Researcher: The target is a DUF7344 domain-containing protein from Halobacteriales.

Target sequence: MLDDQLTVLANGHRRRLLLALTEESPQTIPTVATATVETDDGDQERAIAMHHMHLPQLEDHRLIDWEQETGEVAKGPQFDAIEPLLTTLTENHTVGPAGKPPD

Starting minibinder: PSPKEREKIKIAKKIEKKLLKLAKKYGVSEKEVRKRFSEVFSGKVDLDDVLEEYVKKLLKQGRKLGALKEVKKELIKVMQLRVEIDLLN

Backbone model:
Amino acid sequence: MLDDQLTVLANGHRRRLLLALTEESPQTIPTVATATVETDDGDQERAIAMHHMHLPQLEDHRLIDWEQETGEVAKGPQFDAIEPLLTTLTENHTVGPAGKPPD
Amino acid sequence: PSPKEREKIKIAKKIEKKLLKLAKKYGVSEKEVRKRFSEVFSGKVDLDDVLEEYVKKLLKQGRKLGALKEVKKELIKVMQLRVEIDLLN
């Protein structure tokens, strides 16, 4: 439902992942193991939040299909339902200077 | 603070102002909105966590009061401001 969609898109990590999937699917998300070895504490916290909160929530809404071993995330069966709201939230962010006419 | 950080704070204050108007209109605590945004500005809590809380609360009130369509339109405007912050990163 649209109510759930607004809640999903309130978080920037979820919103940015879904936007990236509109441009290219699948996306590769660093696994928790990879982030732990290669990165500092801030990156580790983001990877933990992504894997423990954001990706499970997106998968529960069927917005993504997540392969945890590879870190691959693809559009899920309900992705098309949230895409119009994504477009609405991002409209006017590519608008040039005020008053510029369209082509 | 950097010019980008000042602009992010400016937009976050616009978000607070809009949420205060919606809270007053739909019977959600304005005092609590101010408290939560004070915690955002002091770095104690993530803006996205607070925003998700109020999206949920206002949608609930919109359903209860038969005003869901109007609440959704206003929340979309709030979320568009949130997306503007993303463009500053």

Modeller: All the structures and outcomes here are computed predictions about the binding interface, not measurements.

Researcher: Round one is Glu7Lys, in the binder's helix 1, where the glutamate has no steady target contact. Is it likely to make the binder stickier?

Modeller: No, predicted binding is unchanged. Lysine makes no lasting contact either, so the charge reversal is probably too remote to matter.

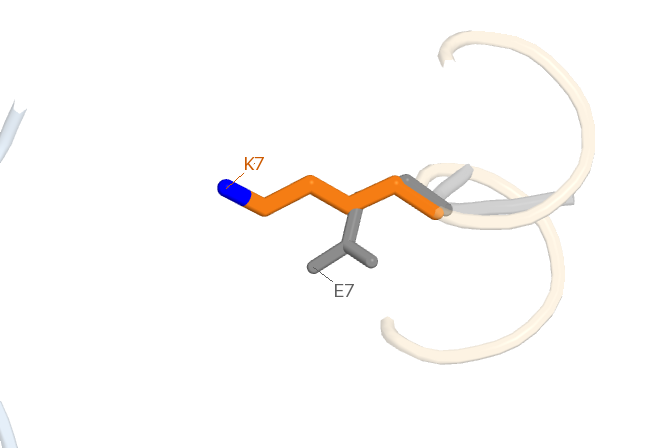
Glu7Lys, with the old side chain gray and the new one orange; target residues, blue in close-ups, are too distant to appear. Dashes in these pictures mark polar contacts in a single prediction; some don't hold up in repeat predictions, and the text doesn't count them.

Researcher: Lys72, in helix 4, touches the target's Leu2 and Leu6 and forms a salt bridge with its Asp3. Would Lys72Glu beat the best design so far?

Modeller: Most likely, yes, so it is carried forward. Glutamate touches all three residues and hydrogen-bonds to the backbone of Asp3. That bond and the closer fit may outweigh having two negative charges together.

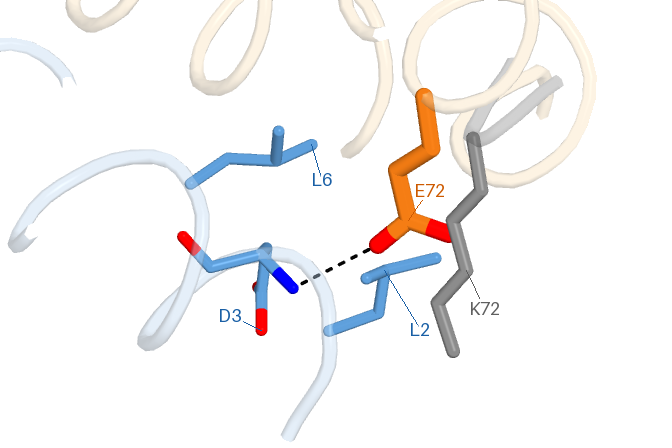
Lys72Glu with the target's Leu2, Asp3 and Leu6.

Researcher: Arg63, in helix 3, also forms a salt bridge with the target's Asp3. What is the net effect of Arg63Lys?

Modeller: None is predicted, so arginine stays. Lysine rests against Asp3 and preserves the bridge, as suits an exchange of positive side chains.

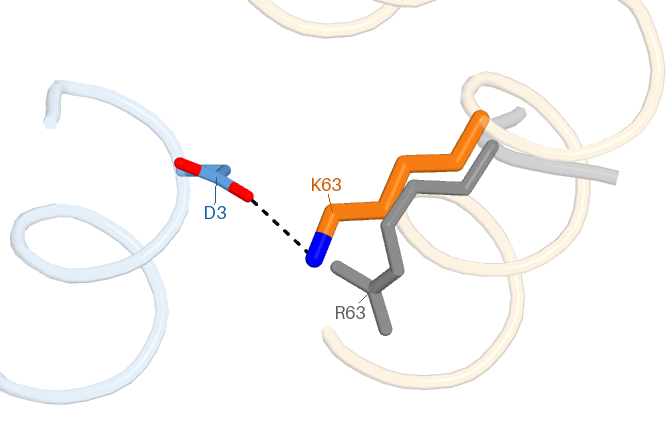
Arg63Lys with the target's Asp3.

Researcher: The new Glu72 contacts the target's Leu2, Asp3 and Leu6. Is Glu72Arg predicted to be an improvement?

Modeller: No, roughly equal, and glutamate stays. Arginine keeps both leucine contacts and trades the backbone hydrogen bond for a salt bridge to Asp3, while the binder's Met79 gains contact with Leu6. These changes may balance out.

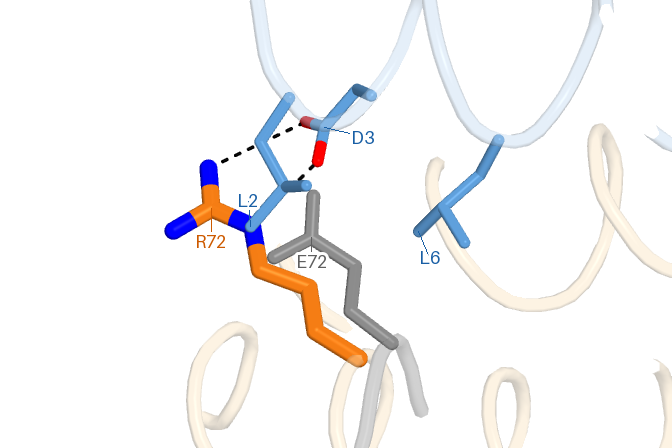
Glu72Arg with the target's Leu2, Asp3 and Leu6.

Researcher: Asp48, in helix 3, lies against the target's Gly12 and forms salt bridges with its Arg15 and Arg16. Is Asp48Phe likely to be stickier?

Modeller: No, it is predicted to be far less sticky and is dropped. Phenylalanine touches Gly12 and His13, and the binder's Leu87 reaches the target's His93, but both bridges vanish. A bulky nonpolar ring probably makes a poor partner for these arginines.

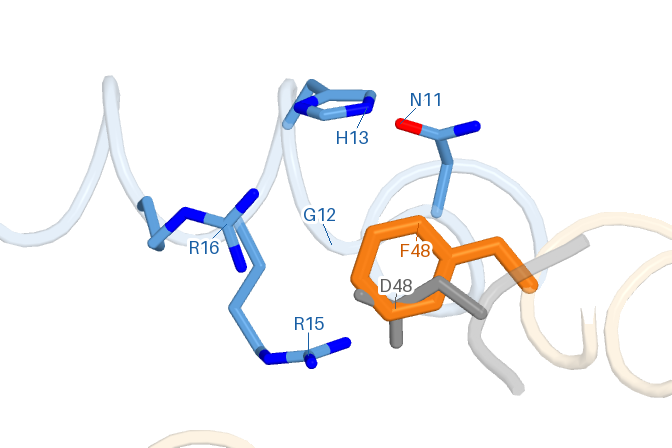
Asp48Phe with the target's Asn11, Gly12, His13, Arg15 and Arg16.

Researcher: Leu59, in helix 3, sits against the target's Asp3 and Leu6. Would Leu59Phe outdo the best design so far?

Modeller: Probably not; they'd be even, so leucine remains. The ring meets the same residues, while the target's Leu6 gains the binder's Ile76 as a neighbour and loses Glu72. The site seems to accept extra bulk without rewarding it.

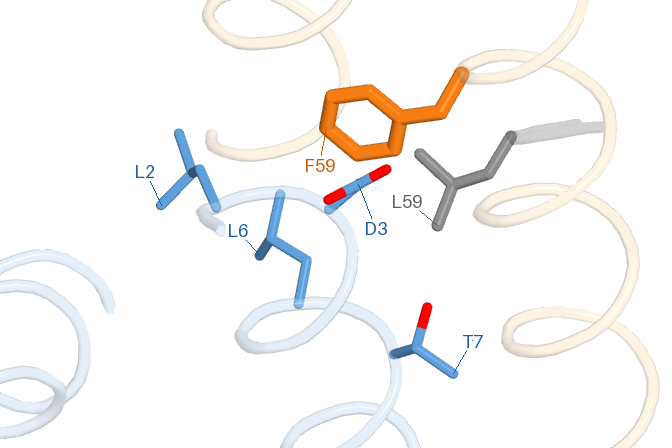
Leu59Phe with the target's Leu2, Asp3, Leu6 and Thr7.

Researcher: What is the net effect of Arg63Leu, which replaces the arginine bridging to the target's Asp3?

Modeller: No net effect is expected, and it isn't kept. Leucine has no stable target contact, which suggests the bridge contributes little.

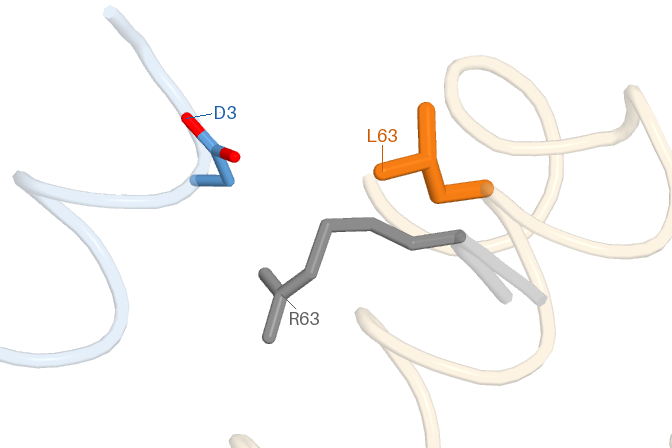
Arg63Leu with the target's Asp3.

Researcher: Arg82, in helix 4, sits near the target's Arg15 and Arg16. Is Arg82Met predicted to improve binding?

Modeller: Yes, and it joins Glu72 in the best design so far. Methionine lies along Arg15, probably relieving repulsion between positive charges while supplying a flexible nonpolar surface. Nearby, the binder's Met79, Val83 and Asp86 gain contact with the target's Leu6, Leu19 and Arg16, respectively. Met79 loses the target's Ala10, and the binder's Val55 loses Leu6.

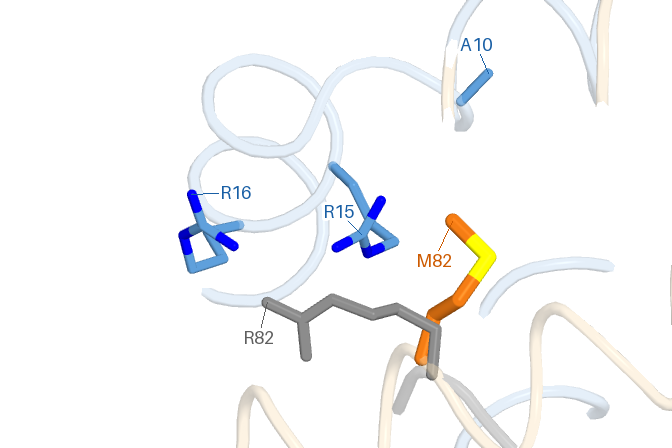
Arg82Met with the target's Ala10, Arg15 and Arg16.

Researcher: Met79, in helix 4, nestles among the target's Leu6, Leu9, Arg15 and Leu89. Is Met79Arg likely to make the binder stickier?

Modeller: No, likely far less sticky, so methionine stays. The prediction finds no reliable bound arrangement, leaving no new contacts to describe. Burying a positive charge among leucines and beside another arginine is presumably costly.

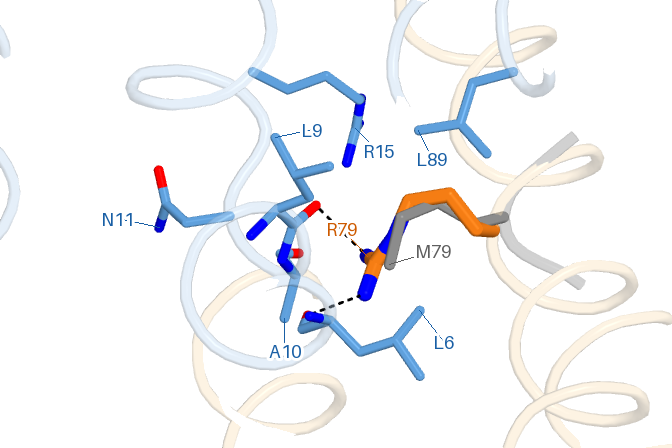
Met79Arg with the target's Leu6, Leu9, Ala10, Asn11, Arg15 and Leu89.

Researcher: Gln80, next along helix 4, touches the target's Leu89 and hydrogen-bonds to its Thr88 backbone. If Gln80Arg were built, would it bind better?

Modeller: Probably not; they'd be level, and glutamine remains. Arginine keeps both interactions and adds a bond to the target's Glu91 backbone, while the binder's Met79 loses contact with the target's Arg15. The extra bond apparently brings no net reward.

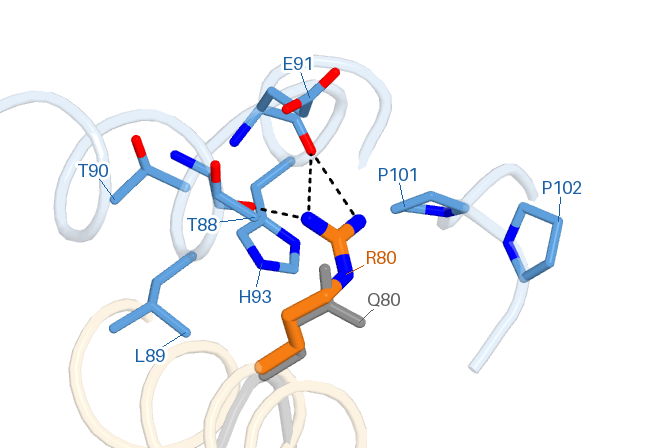
Gln80Arg with the target's Thr88 through Glu91 and His93, among others.

Researcher: Asp48 still pairs with the target's Arg15 and Arg16. What does Asp48Asn do to binding overall?

Modeller: No net change is predicted, so aspartate stays. Asparagine touches the target's Gly12 and hydrogen-bonds to Arg15, which loses contact with the binder's Met79. Given the phenylalanine result, being small and polar seems to matter more here than being charged.

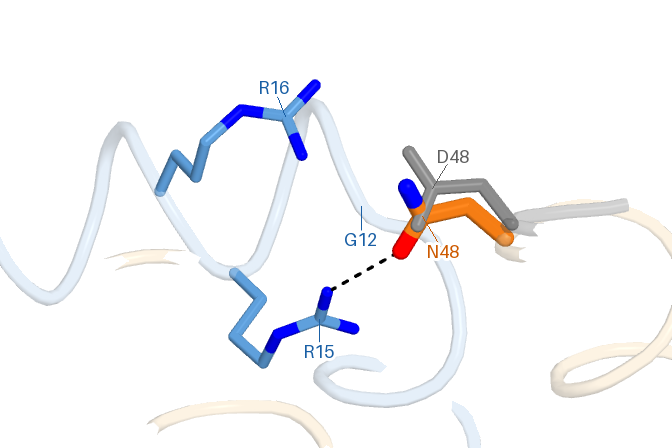
Asp48Asn with the target's Gly12, Arg15 and Arg16.

Researcher: Glu72Arg comes up again, now with Met82 present. Glutamate still touches the target's Leu2, Asp3 and Leu6 and bonds to the Asp3 backbone. Is an improvement predicted?

Modeller: No, a step backward, so Glu72 stays. Arginine again keeps the leucines and bridges to Asp3. The binder's Glu52, Leu68 and Met79 lose contact with the target's Asn11, Asp3 and Arg15, respectively, while Val55 gains Leu6 and Met79 gains Ala10. This partly undoes the shifts that came with Met82, which may be why a previously neutral replacement now costs something.

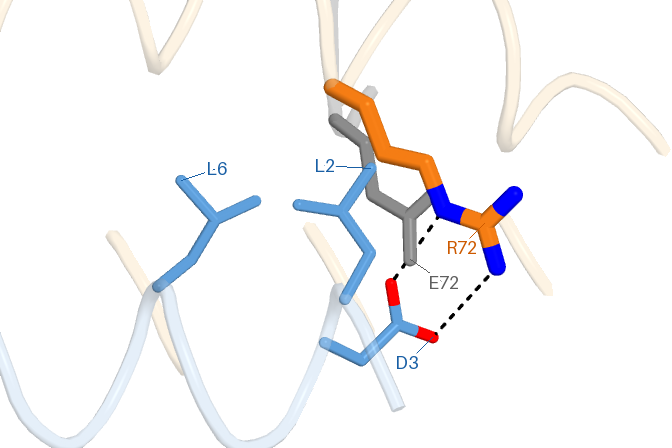
Glu72Arg in the Met82 design, with the target's Leu2, Asp3 and Leu6.

Researcher: Glu84, in helix 4, has no consistent target contact. Is Glu84Asp likely to add stickiness?

Modeller: No, likely unchanged, and it isn't adopted. Aspartate touches the target's His93, but this loop contact seems too peripheral to help.

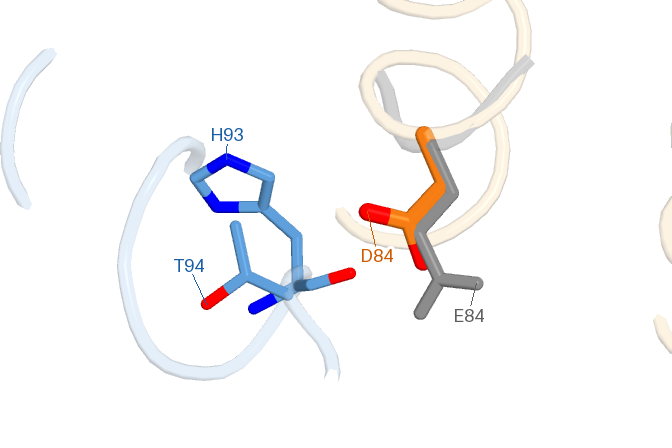
Glu84Asp with the target's His93 and Thr94.

Researcher: Leu68, in helix 4, leans on the target's Asp3. Would Leu68Asn beat the best design so far?

Modeller: Probably not; a tie is predicted, and leucine stays. Asparagine has no steady hold on the target, so the leucine contact probably matters little.

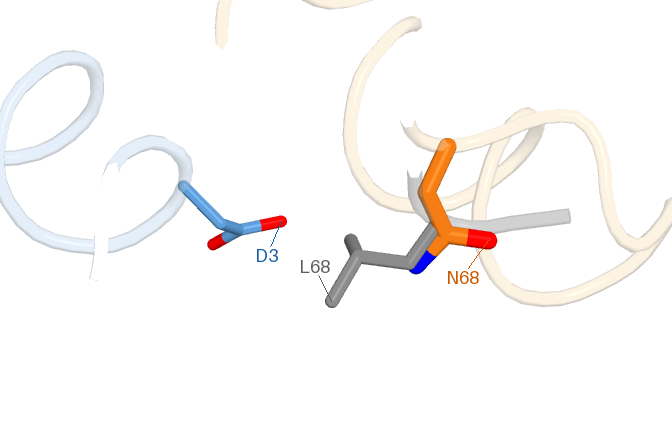
Leu68Asn with the target's Asp3.

Researcher: What is the net effect of Arg63Tyr, an aromatic in place of the arginine paired with the target's Asp3?

Modeller: None is predicted, so it is set aside. Tyrosine finds no lasting partner, again suggesting that the salt bridge is dispensable.

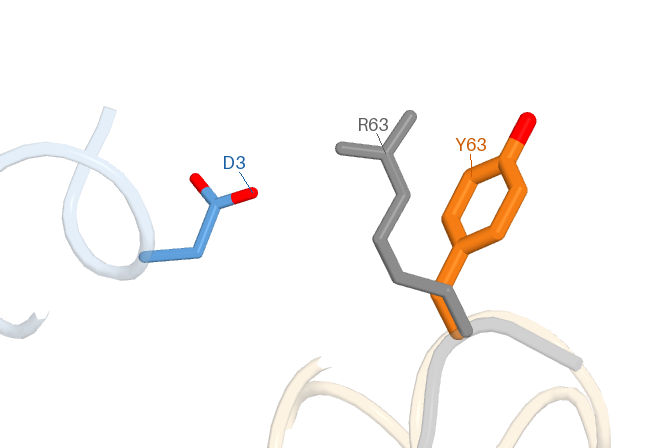
Arg63Tyr with the target's Asp3.

Researcher: Back at Leu68, which touches the target's Asp3, is Leu68Val predicted to be an improvement?

Modeller: No, roughly equal, and leucine is retained. The shorter valine only grazes Asp3. As with asparagine, loosening this contact seems harmless.

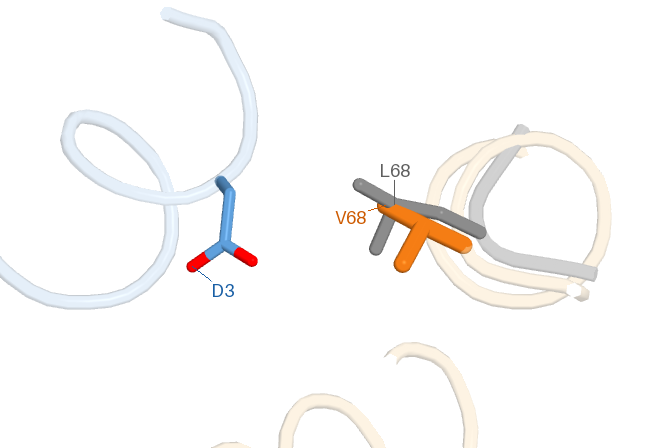
Leu68Val with the target's Asp3.

Researcher: Val55, in helix 3, rests on the target's Ala10. Is Val55Ser likely to make the binder stickier?

Modeller: No, likely unchanged, so valine stays. Serine just brushes Ala10, but the binder's Met79 reaches that residue and its Leu75 meets the target's Leu6. The target's Arg15 loses both its Asp48 bridge and its Met79 contact. Repacking may compensate for the smaller side chain.

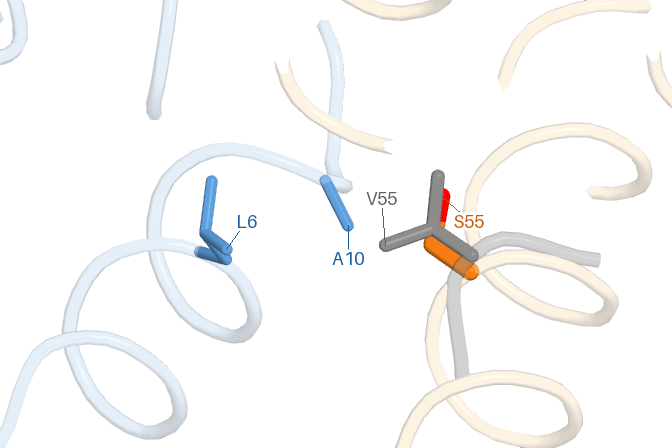
Val55Ser with the target's Leu6 and Ala10.

Researcher: Gln80 bonds to the target's Thr88 backbone and touches its Leu89. Would Gln80Lys come out ahead?

Modeller: Probably not; they'd be even, so glutamine is kept. Lysine lies against both residues without the hydrogen bond. As with arginine, a long side chain covering Leu89 appears sufficient.

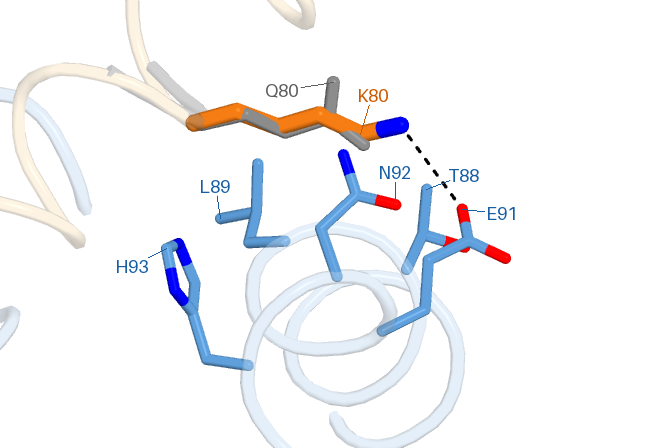
Gln80Lys with the target's Thr88, Leu89, Glu91, Asn92 and His93.

Researcher: What is the net effect of Arg63Pro on the design in which Arg63 bridges to the target's Asp3?

Modeller: No net effect is predicted, and arginine stays. Proline makes no steady target contact. Although it often disrupts helices, this position seems to tolerate it.

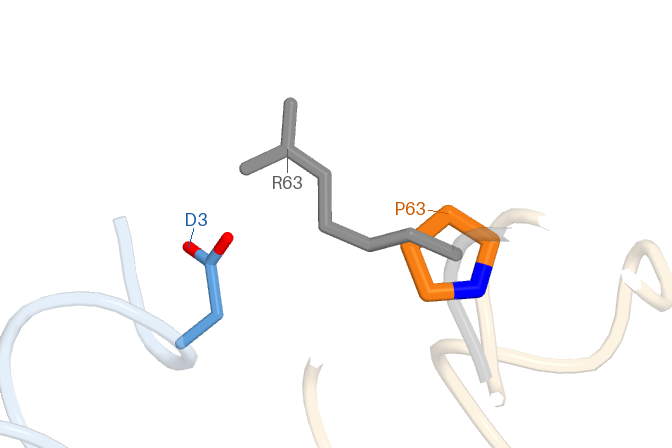
Arg63Pro with the target's Asp3.

Researcher: Which design is best overall?

Modeller: The one carrying Lys72Glu and Arg82Met. It is predicted to bind far better than the start, with a confidently modelled interface.

Its sequence: PSPKEREKIKIAKKIEKKLLKLAKKYGVSEKEVRKRFSEVFSGKVDLDDVLEEYVKKLLKQGRKLGALKEVEKELIKVMQLMVEIDLLN

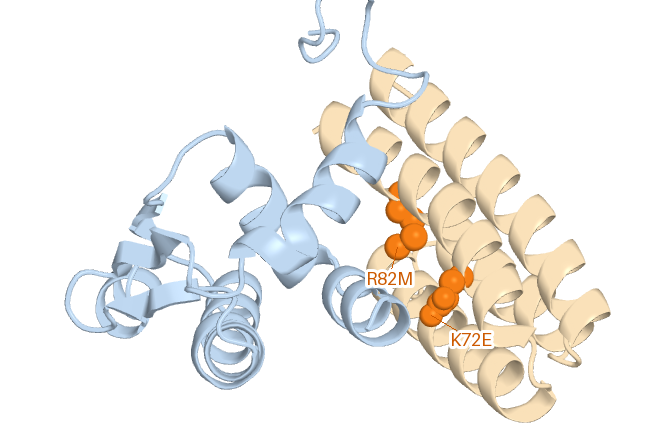
The whole final complex, with the target pale blue, the binder pale orange and the side chains that differ from the start as orange spheres.

Researcher: What does this target want from a binder?

Modeller: The predictions favor helices 3 and 4 covering the target's leucines while accommodating its arginines. Binder position 79 suits a nonpolar side chain such as methionine among the target's Leu6, Leu9 and Leu89. Facing the target's Arg15 and Arg16, position 48 favors a small polar residue, aspartate or asparagine, and position 82 favors methionine over arginine. Position 72 does best with glutamate bonded to the target's Asp3 backbone, particularly alongside Met82.

The binder's Glu52 and Asp86 add salt bridges to the target's arginines, and Ile76 and Val83 cover more leucines, though none of these was varied. Positions 7, 55, 59, 63, 68, 80 and 84 tolerate the replacements tried without predicted gain. Above all, the predictions favor avoiding a bulky ring at 48 and positive charge at 79 or 82, close to the target's Arg15.